# Editing an antibody Fv against a DUF1330 protein

The target was a DUF1330 domain-containing protein from Alphaproteobacteria.

Target sequence: MSFVLVDILPLKPGATLEEAVAYFDGLKPVFERHGLQRLDQPLRAEKALRGAVPANLVNLFQTADPESSLKGMSEDPEYQSQMARRDQLFDLEQATILLTARMS

Starting design: VH: QVQLVQSGAEVKKPGASVKVSCKASGYTFIYYALHWVRQAPGQGLEWMGYIYPNSGTTKYHQNFKDRVTMTRDTSISTAYMELSRLRSDDTAVYYCARSENAWGFMPTLDYWGQGTTVTVSS VL: DIVMSQSPSSLSASVGDRVTITCKSSQSSSRTRVVIVIAAWYQQKPGKSPKLLIYWTSKLESGVPDRFSGSGSGTDFTLTISSLQPEDFATYYCQQYFTYITFGQGTKLEIK

Predicted structure:
Amino acid sequence: MSFVLVDILPLKPGATLEEAVAYFDGLKPVFERHGLQRLDQPLRAEKALRGAVPANLVNLFQTADPESSLKGMSEDPEYQSQMARRDQLFDLEQATILLTARMS
Amino acid sequence: QVQLVQSGAEVKKPGASVKVSCKASGYTFIYYALHWVRQAPGQGLEWMGYIYPNSGTTKYHQNFKDRVTMTRDTSISTAYMELSRLRSDDTAVYYCARSENAWGFMPTLDYWGQGTTVTVSS
Amino acid sequence: DIVMSQSPSSLSASVGDRVTITCKSSQSSSRTRVVIVIAAWYQQKPGKSPKLLIYWTSKLESGVPDRFSGSGSGTDFTLTISSLQPEDFATYYCQQYFTYITFGQGTKLEIK
Repeated sequence: MSFVLVDILPLKPGATLEEAVAYFDGLKPVFERHGLQRLDQPLRAEKALRGAVPANLVNLFQTADPESSLKGMSEDPEYQSQMARRDQLFDLEQATILLTARMS
Repeated sequence: QVQLVQSGAEVKKPGASVKVSCKASGYTFIYYALHWVRQAPGQGLEWMGYIYPNSGTTKYHQNFKDRVTMTRDTSISTAYMELSRLRSDDTAVYYCARSENAWGFMPTLDYWGQGTTVTVSS
Repeated sequence: DIVMSQSPSSLSASVGDRVTITCKSSQSSSRTRVVIVIAAWYQQKPGKSPKLLIYWTSKLESGVPDRFSGSGSGTDFTLTISSLQPEDFATYYCQQYFTYITFGQGTKLEIK
């Protein structure tokens, strides 16, 4: 079964979308060795048409094995070395991250 | 090997504060979240909150939000939990426990400290 | 808050028995439309800290005997011990994660 990790990410004050996109682009080899493939270009949240979910950047990642992907990322020295940068850019406390599966 | 070693037992009077420490070893301290969980005598586990040591970011359960402060000192790989305005029903064993932090996702508590008994009595 | 309801609250069983402990999430809250509840199970022996047994609903933690297994879907989760051993006398807690952690109230397992 194929899963899609949906990142709905607000940025920290002072962080830019350019910096946020560069963060993910720099980690592309790391995501890929842990089975995460970005499905599309990163998406900029333009307007909230309905709801109050904080969002500036939206990413979609496909994975066949989400628990292995997330555990592999958490233990990866290259990902770990970038966690300070992640925390400067993204307001993870306010983020919404969904694990979704394609229907049937 | 991952270890979390907590400070010793405390006896406090109502209205006082207590500060419990949790020293981590065997892993890179700033890459994992630390949670605090308490257990009153004969009762179940109650999650209090967490701290991200790298940023110092915290999240507290609503029941403790006004009385708890979680801090850390990254130079000595140590986290702290301070609970103020103690009441007799704060008598419990207080645990620290570690979780993963990929995407800020902290699903499970894989390593636990030995626990610190805090007794609040008149 | 999401509530995790365990049953039974206690049980008594013999060595070699198959035992099942269940845990249900209160995901019917109006604030949750689609919630992925990540269940974990912990064992706690008297005077000791809890020990992780199962994570991600069904994944066995390293060093945990394979007589322990987890399953579940939606809001209902189960811990099974296929052949109870004397060292399995303990209290068992389920745990969910949705931005914060909630534990079930515990199940005390006594060996006859």

All structures and binding effects here are computed predictions, not measurements.

1. The first variant changed VH tyrosine 31 to asparagine, asparagine 101 to serine, alanine 102 to threonine and tryptophan 103 to tyrosine (numbering each chain sequentially). It was predicted to associate less readily than the baseline, then the starting design. In CDR-H3, Trp103 had nestled among the target's Leu5, Phe31, Phe61, Leu70, Met73 and Ile97 while hydrogen bonding to Asp7. A smaller ring might fill that largely hydrophobic pocket less well, but the variant could not be placed reliably.

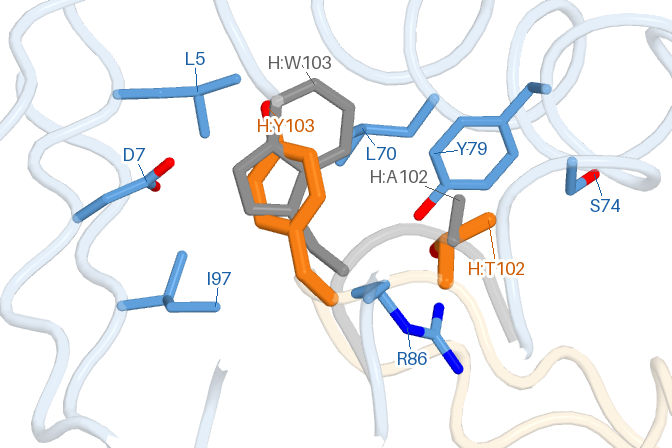
VH tryptophan 103 to tyrosine and alanine 102 to threonine, with old side chains gray, new ones orange and target residues, including Asp7, Leu70 and Tyr79, blue. Each close-up shows one of several predicted models, with close polar atoms joined by dashes; the text follows the consensus of the predictions, so the two can differ.

2. The next edits were VH asparagine 54 to histidine, asparagine 101 to phenylalanine, alanine 102 to isoleucine and tryptophan 103 to tyrosine. Relative to the baseline, predicted binding deteriorated. VH Asn54 and Asn101 had hydrogen bonded to target Asp87 and Arg86, respectively. Phenylalanine cannot reproduce asparagine's side-chain bond, though an uncertain pose left the cause open.

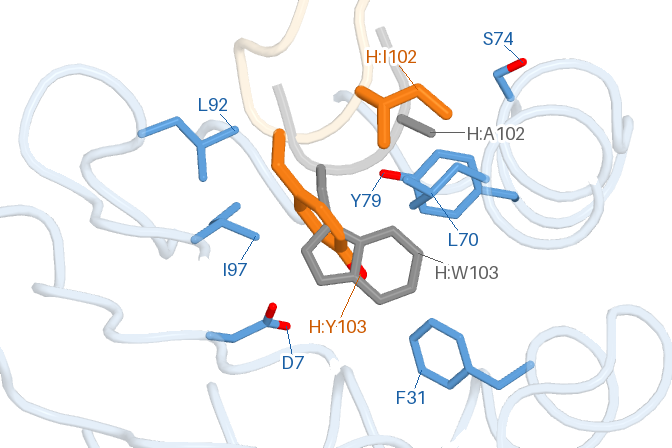
VH tryptophan 103 to tyrosine and alanine 102 to isoleucine, with target Asp7, Phe31 and Ser74.

3. VH serine 55 to lysine, threonine 58 to glutamate and asparagine 101 to tryptophan were tried with VL tyrosine 55 to serine. Binding dropped in the model. VH Trp101 only grazed target Met83 and Arg86, where asparagine had packed and hydrogen bonded, and VH Lys55 brought a positive charge near target Lys12. Both the lost bonds and charge repulsion may have contributed.

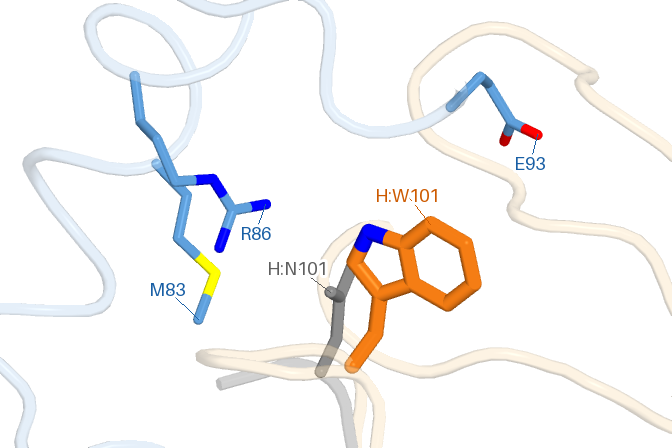
VH asparagine 101 to tryptophan, with target Met83, Arg86 and Glu93.

4. A variant combining VH tyrosine 52 to lysine with alanine 102 to threonine was predicted to associate far more readily than the baseline. In CDR-H2, Tyr52 had hardly reached target Arg86, whereas Lys52 formed a salt bridge with target Glu93. VH Thr102 kept alanine's contact with target Ser74 and exchanged Leu70 and Met73 for Tyr79. VH Trp103 gained packing against target Tyr79 and Leu92, although VH Glu100 lost its salt bridge to target Lys71. The new charge pair, a better-seated loop or both could explain the gain. Both edits entered the baseline.

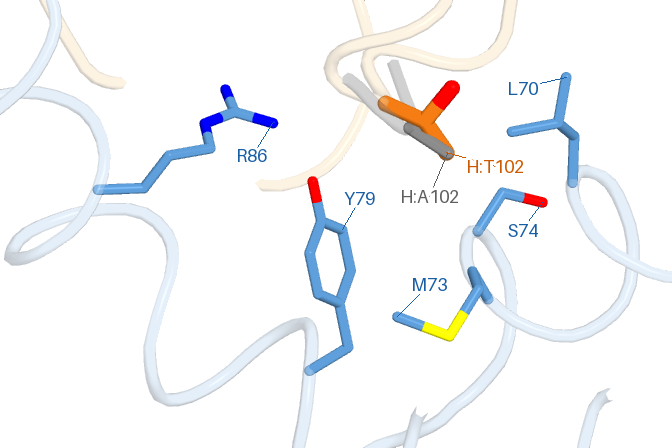
VH alanine 102 to threonine, with target Leu70, Met73, Ser74 and Tyr79.

5. With VH isoleucine 30 to valine, tyrosine 31 to arginine, tyrosine 32 to phenylalanine and threonine 102 to valine, predicted binding deteriorated sharply against the baseline. In CDR-H1, Tyr31 had rested on the target helix bearing Gln80 and Met83. The edits removed that ring and the hydroxyls at VH 32 and 102, but no dependable structure showed which loss mattered.

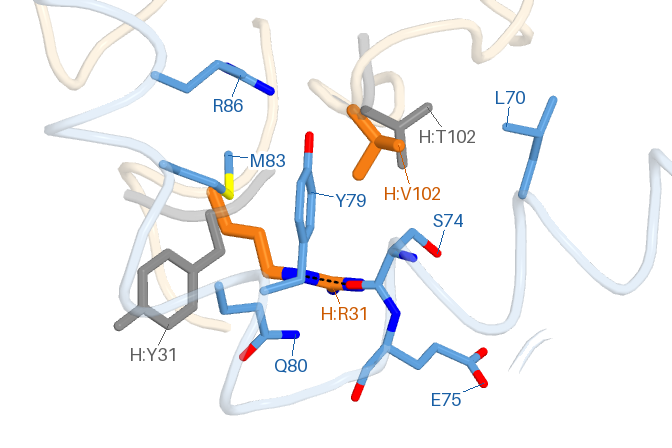
VH threonine 102 to valine and tyrosine 31 to arginine, with target Ser74, Tyr79, Gln80 and Met83.

6. VH asparagine 54 to histidine was tried with tryptophan 103 to tyrosine, and modelled binding dropped steeply. VH His54 kept the hydrogen bond to target Asp87 and added contact with Ala84. VH Tyr103 still bonded to target Asp7 but no longer reached much of the pocket, including Phe31, Phe61, Leu70 and Met73. This suggested that the bond could not substitute for tryptophan's broad surface, although the VH Lys52 salt bridge also disappeared.

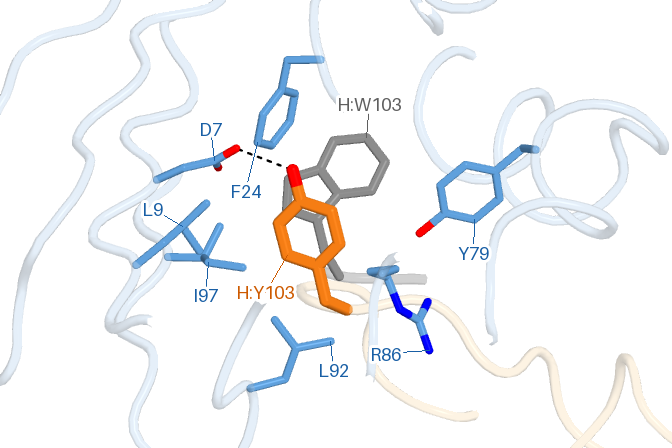
VH tryptophan 103 to tyrosine, with target Asp7, Leu9, Leu92 and Ile97.

7. The variant pairing VH tyrosine 31 to asparagine with asparagine 54 to histidine was predicted to associate far less readily than the baseline. VH Asn31 hydrogen bonded to target Gln80 but gave up Met83, while VH His54 touched target Ala84 without bonding to Asp87. VH Lys52 also lay near the like-charged target Arg86. A small amide was plausibly a poor replacement for a ring against methionine, but neither edit was isolated.

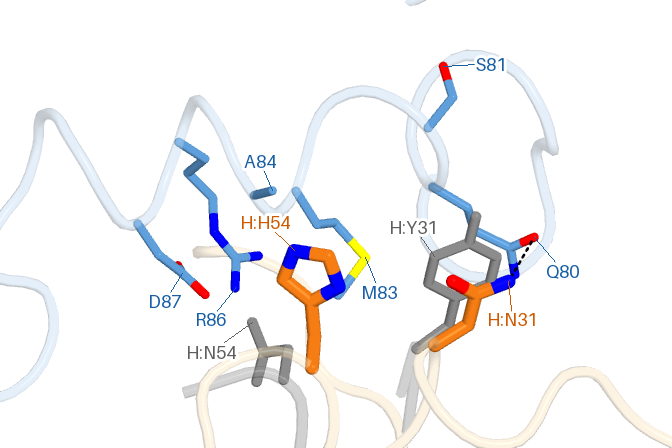
VH tyrosine 31 to asparagine and asparagine 54 to histidine, with target Gln80, Met83, Ala84 and Asp87.

8. Next came VH tyrosine 32 to arginine, serine 55 to tyrosine and asparagine 101 to glycine, plus VL tyrosine 55 to phenylalanine. Relative to the baseline, computed binding deteriorated greatly. The framework residue VL Tyr55 had hydrogen bonded to target Glu67, which phenylalanine's side chain cannot do, and glycine may have loosened CDR-H3. Without a trustworthy pose, both explanations remained conjecture.

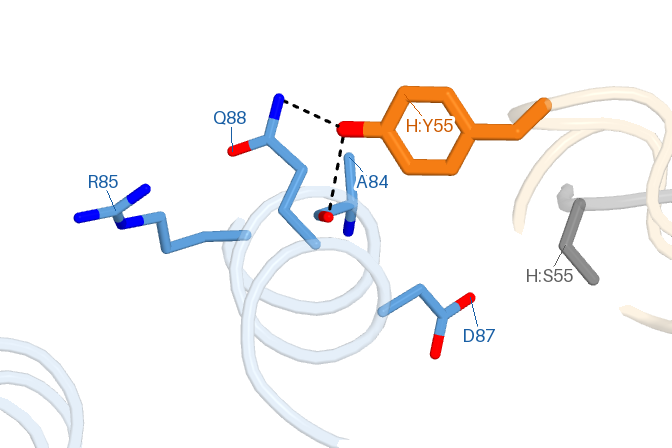
VH serine 55 to tyrosine, with target Ala84, Arg85, Asp87 and Gln88.

9. VH tyrosine 31 to asparagine, glutamate 100 to serine, asparagine 101 to methionine and tryptophan 103 to lysine were tried together. Binding fell heavily in the model, which settled on no clear arrangement. Lysine might seem a natural partner for target Asp7, but tryptophan's surroundings had been mostly nonpolar. Burying a charge there would probably be costly, whatever the other edits did.

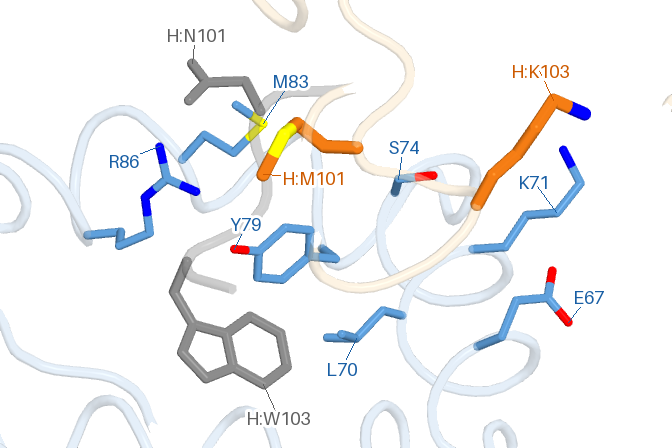
VH tryptophan 103 to lysine and asparagine 101 to methionine, overlaid on the earlier pose, with target Leu70, Tyr79, Met83 and Arg86.

10. Another variant carried VH tyrosine 32 to arginine and lysine 52 to glutamate, with VL tyrosine 55 to phenylalanine and tryptophan 56 to tyrosine. It was expected to associate much less readily than the baseline. Reversing the charge at VH 52 could turn attraction to target Glu93 into repulsion. In CDR-L2, Trp56 had covered target Pro66, Glu67, Leu70 and Leu99, a patch that tyrosine might span less fully. The new contacts could not be established.

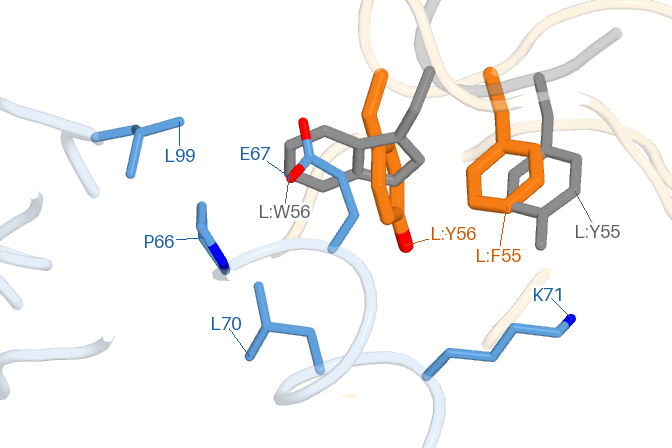
VL tryptophan 56 to tyrosine and tyrosine 55 to phenylalanine, with target Pro66, Glu67, Leu70 and Leu99.

11. VH asparagine 54 to histidine, serine 55 to asparagine and glycine 104 to valine were combined with VL lysine 59 to asparagine. Relative to the baseline, predicted binding improved. VH Val104 packed against target Leu70, supplying nonpolar surface that glycine lacked, and VH Met106 joined it there. VH His54 both bonded to and leaned on target Asp87, which VH Asn55, like serine, only brushed. VL Asn59 replaced lysine's packing on target Glu67 with a hydrogen bond. Together these gains apparently outweighed losses that included the VH Lys52 salt bridge, and all four edits were carried forward.

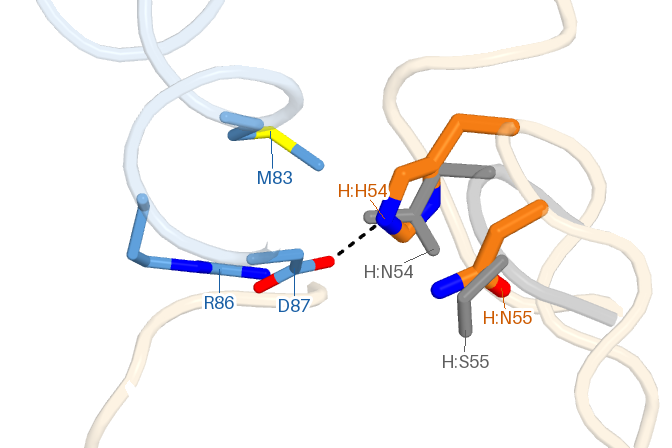
VH asparagine 54 to histidine and serine 55 to asparagine, with target Met83, Arg86 and Asp87.

12. When VH tyrosine 32 to glutamine was tried with tryptophan 103 to proline, modelled binding dropped sharply. In the new baseline, VH Tyr32 had hydrogen bonded to target Gln80. Proline constrains the backbone and has neither tryptophan's bulk nor its donor for target Asp7, so an emptied pocket was a likely cause, though the variant's placement was unresolved.

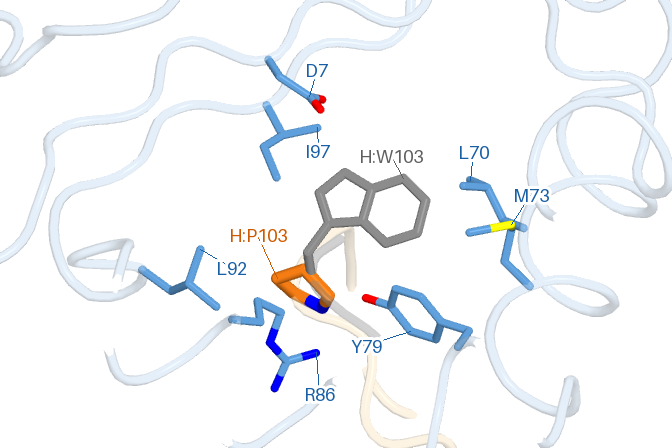
VH tryptophan 103 to proline, with target Asp7, Leu70, Met73 and Tyr79.

13. The variant with VL isoleucine 36 to serine and valine 37 to isoleucine was predicted to associate more readily than the baseline. Neither CDR-L1 position made lasting contact with the target before or after, although VH Trp103 regained packing against target Phe61. An indirect effect was possible, but the contacts did not explain the result. Both edits joined the baseline.

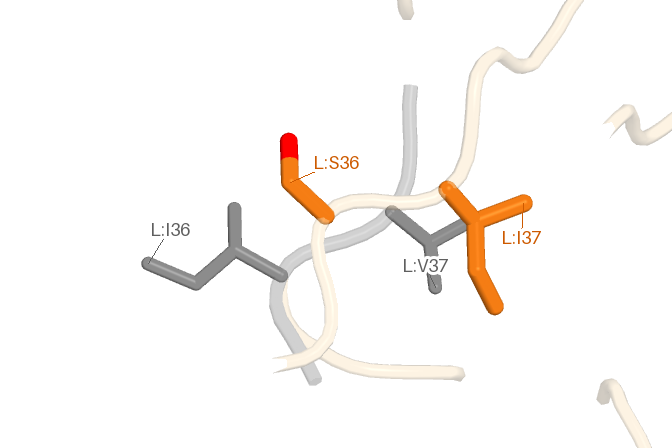
VL isoleucine 36 to serine and valine 37 to isoleucine, with no target residue near enough to draw.

14. With VH threonine 102 to asparagine and valine 104 to isoleucine, computed binding deteriorated greatly relative to the baseline. VH Asn102 traded packing against target Ser74 and Tyr79 for a hydrogen bond to Ser74. VH Ile104 reached target Leu5 and Ile97 as well as Leu70, yet VH Trp103 lost target Phe31 and Phe61. The larger neighbours may have gained their own contacts at the expense of tryptophan's fit.

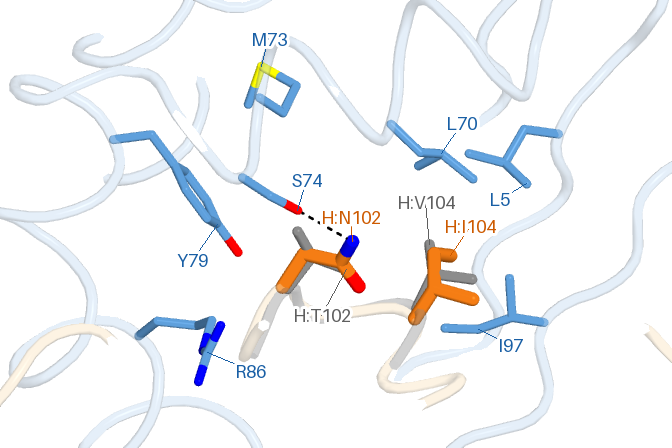
VH threonine 102 to asparagine and valine 104 to isoleucine, with target Leu5, Leu70, Ser74 and Ile97.

15. VH tryptophan 103 to asparagine was tried alongside VL tryptophan 56 to glutamine, and binding fell steeply in the model. VH Asn103 made none of the pocket contacts and merely skimmed target Arg86. VL Gln56 lost tryptophan's hold on target Glu67, Leu70 and Lys71. The whole pose shifted, suggesting that one or both rings had anchored it.

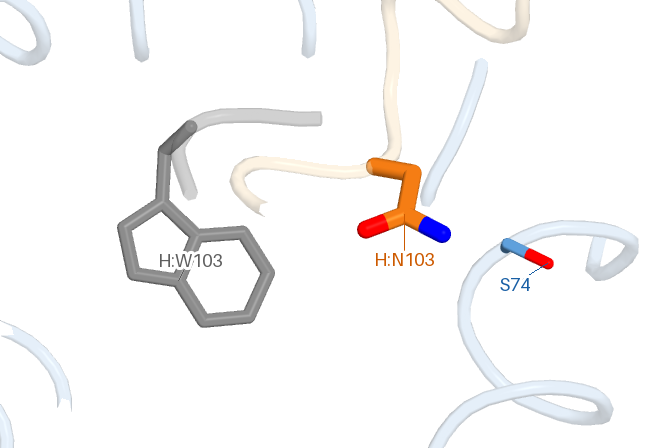
VH tryptophan 103 to asparagine, with the old binder overlaid on the new pose and target Ser74 drawn.

16. A further variant changed VH tyrosine 31 to threonine, glutamate 100 to glutamine and threonine 102 to glutamate, plus VL tryptophan 56 to arginine. It was predicted to associate far less readily than the baseline. Glutamate may have been too long for threonine's place beside target Ser74 and Tyr79. Arginine could attract target Glu67 but would also face Leu70 and Lys71. The pose was too uncertain to test either idea.

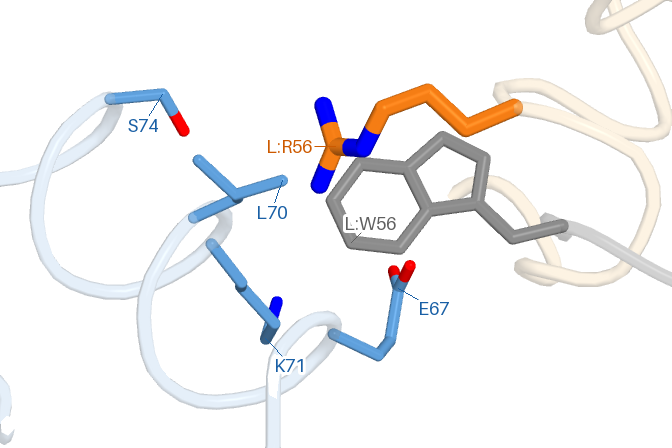
VL tryptophan 56 to arginine, with target Glu67, Leu70, Lys71 and Ser74.

17. VH tyrosine 31 to tryptophan, tyrosine 32 to phenylalanine and asparagine 101 to tyrosine accompanied VL tyrosine 55 to glutamine. Against the baseline, predicted binding deteriorated sharply. VH Trp31 kept target Gln80 and Met83 but lost Ser81, and VH Phe32 lacked the hydrogen bond to Gln80. VL positions 55 and 56 both lost target Lys71. However, VH Tyr101 gained target Met83 and VL Gln55 bonded to target Glu67, so the contacts only partly explained so large a decline.

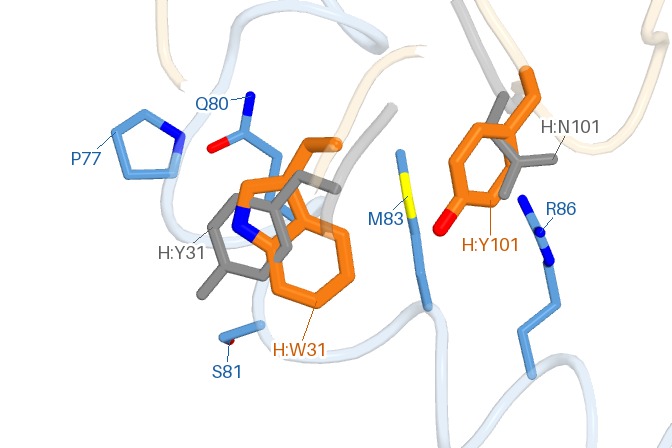
VH tyrosine 31 to tryptophan and asparagine 101 to tyrosine, with target Gln80, Ser81, Met83 and Arg86.

18. VH tyrosine 50 to asparagine, glutamate 100 to threonine and threonine 102 to aspartate were tried with VL tryptophan 56 to alanine. Modelled binding dropped heavily. VL Ala56 retained target Glu67 but lost Leu70 and Lys71. VH Thr100 packed against target Ser74 and VH Asp102 bonded to target Tyr79, yet VH Trp103 lost target Leu5, Phe31 and its bond to Asp7. New contacts at the rim again seemed unable to offset a disturbed pocket.

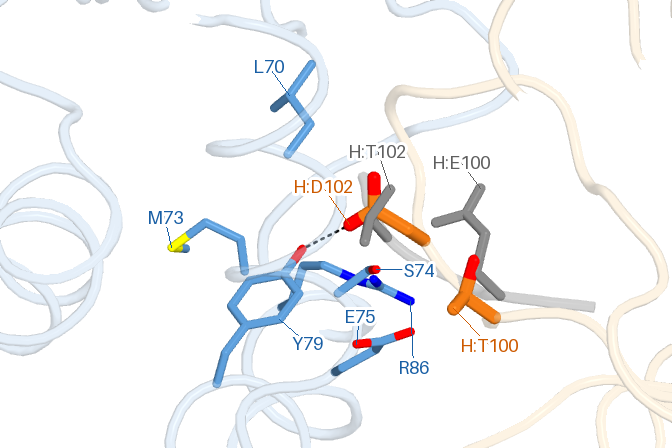
VH threonine 102 to aspartate and glutamate 100 to threonine, with target Ser74, Glu75 and Tyr79.

The best design was variant 13, which accumulated the edits of variants 4, 11 and 13. It was predicted to bind far better than the start, with a confidently modelled interface.

Final design: VH: QVQLVQSGAEVKKPGASVKVSCKASGYTFIYYALHWVRQAPGQGLEWMGYIKPHNGTTKYHQNFKDRVTMTRDTSISTAYMELSRLRSDDTAVYYCARSENTWVFMPTLDYWGQGTTVTVSS VL: DIVMSQSPSSLSASVGDRVTITCKSSQSSSRTRVVSIIAAWYQQKPGKSPKLLIYWTSNLESGVPDRFSGSGSGTDFTLTISSLQPEDFATYYCQQYFTYITFGQGTKLEIK

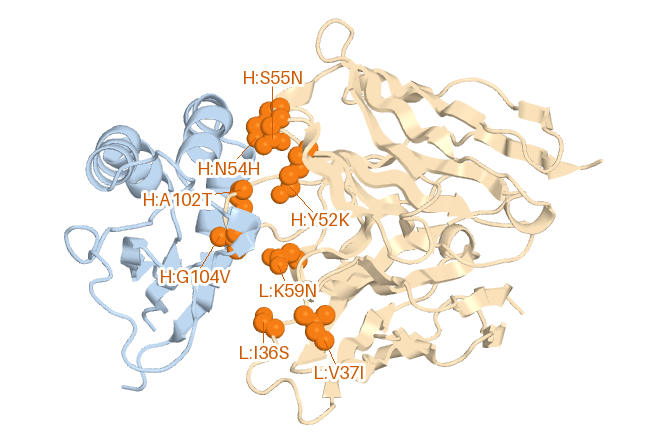
The final complex, with the target pale blue, the binder pale orange and side chains that differ from the start as orange spheres.

Above all, the predictions favored tryptophan at VH 103, filling the hydrophobic pocket between the target's strands and helices while hydrogen bonding to Asp7. Beside it they favored compact, branched side chains: VH Thr102 against target Ser74 and Tyr79, and VH Val104, supported by VH Met106, against target Leu70.

Around that core, they favored aromatic rings on the target's helices: VL Tyr55 and Trp56 along the stretch from Glu67 to Lys71, and VH Tyr31 and Tyr32 along Gln80 to Met83. Charged target residues took hydrogen-bonding partners, with VH His54 at Asp87, VH Asn101 at Arg86 through a backbone bond, and VL Asn59 at Glu67. VH Lys52 arrived with the largest predicted gain, but its salt bridge did not persist.

The predictions argued against replacing VH Trp103, VH Tyr31 or VL Trp56, substituting VH Asn101, or flanking VH Trp103 with side chains larger than threonine and valine or carrying a negative charge. Because every variant combined edits, these preferences were inferred from recurring patterns rather than from any single substitution.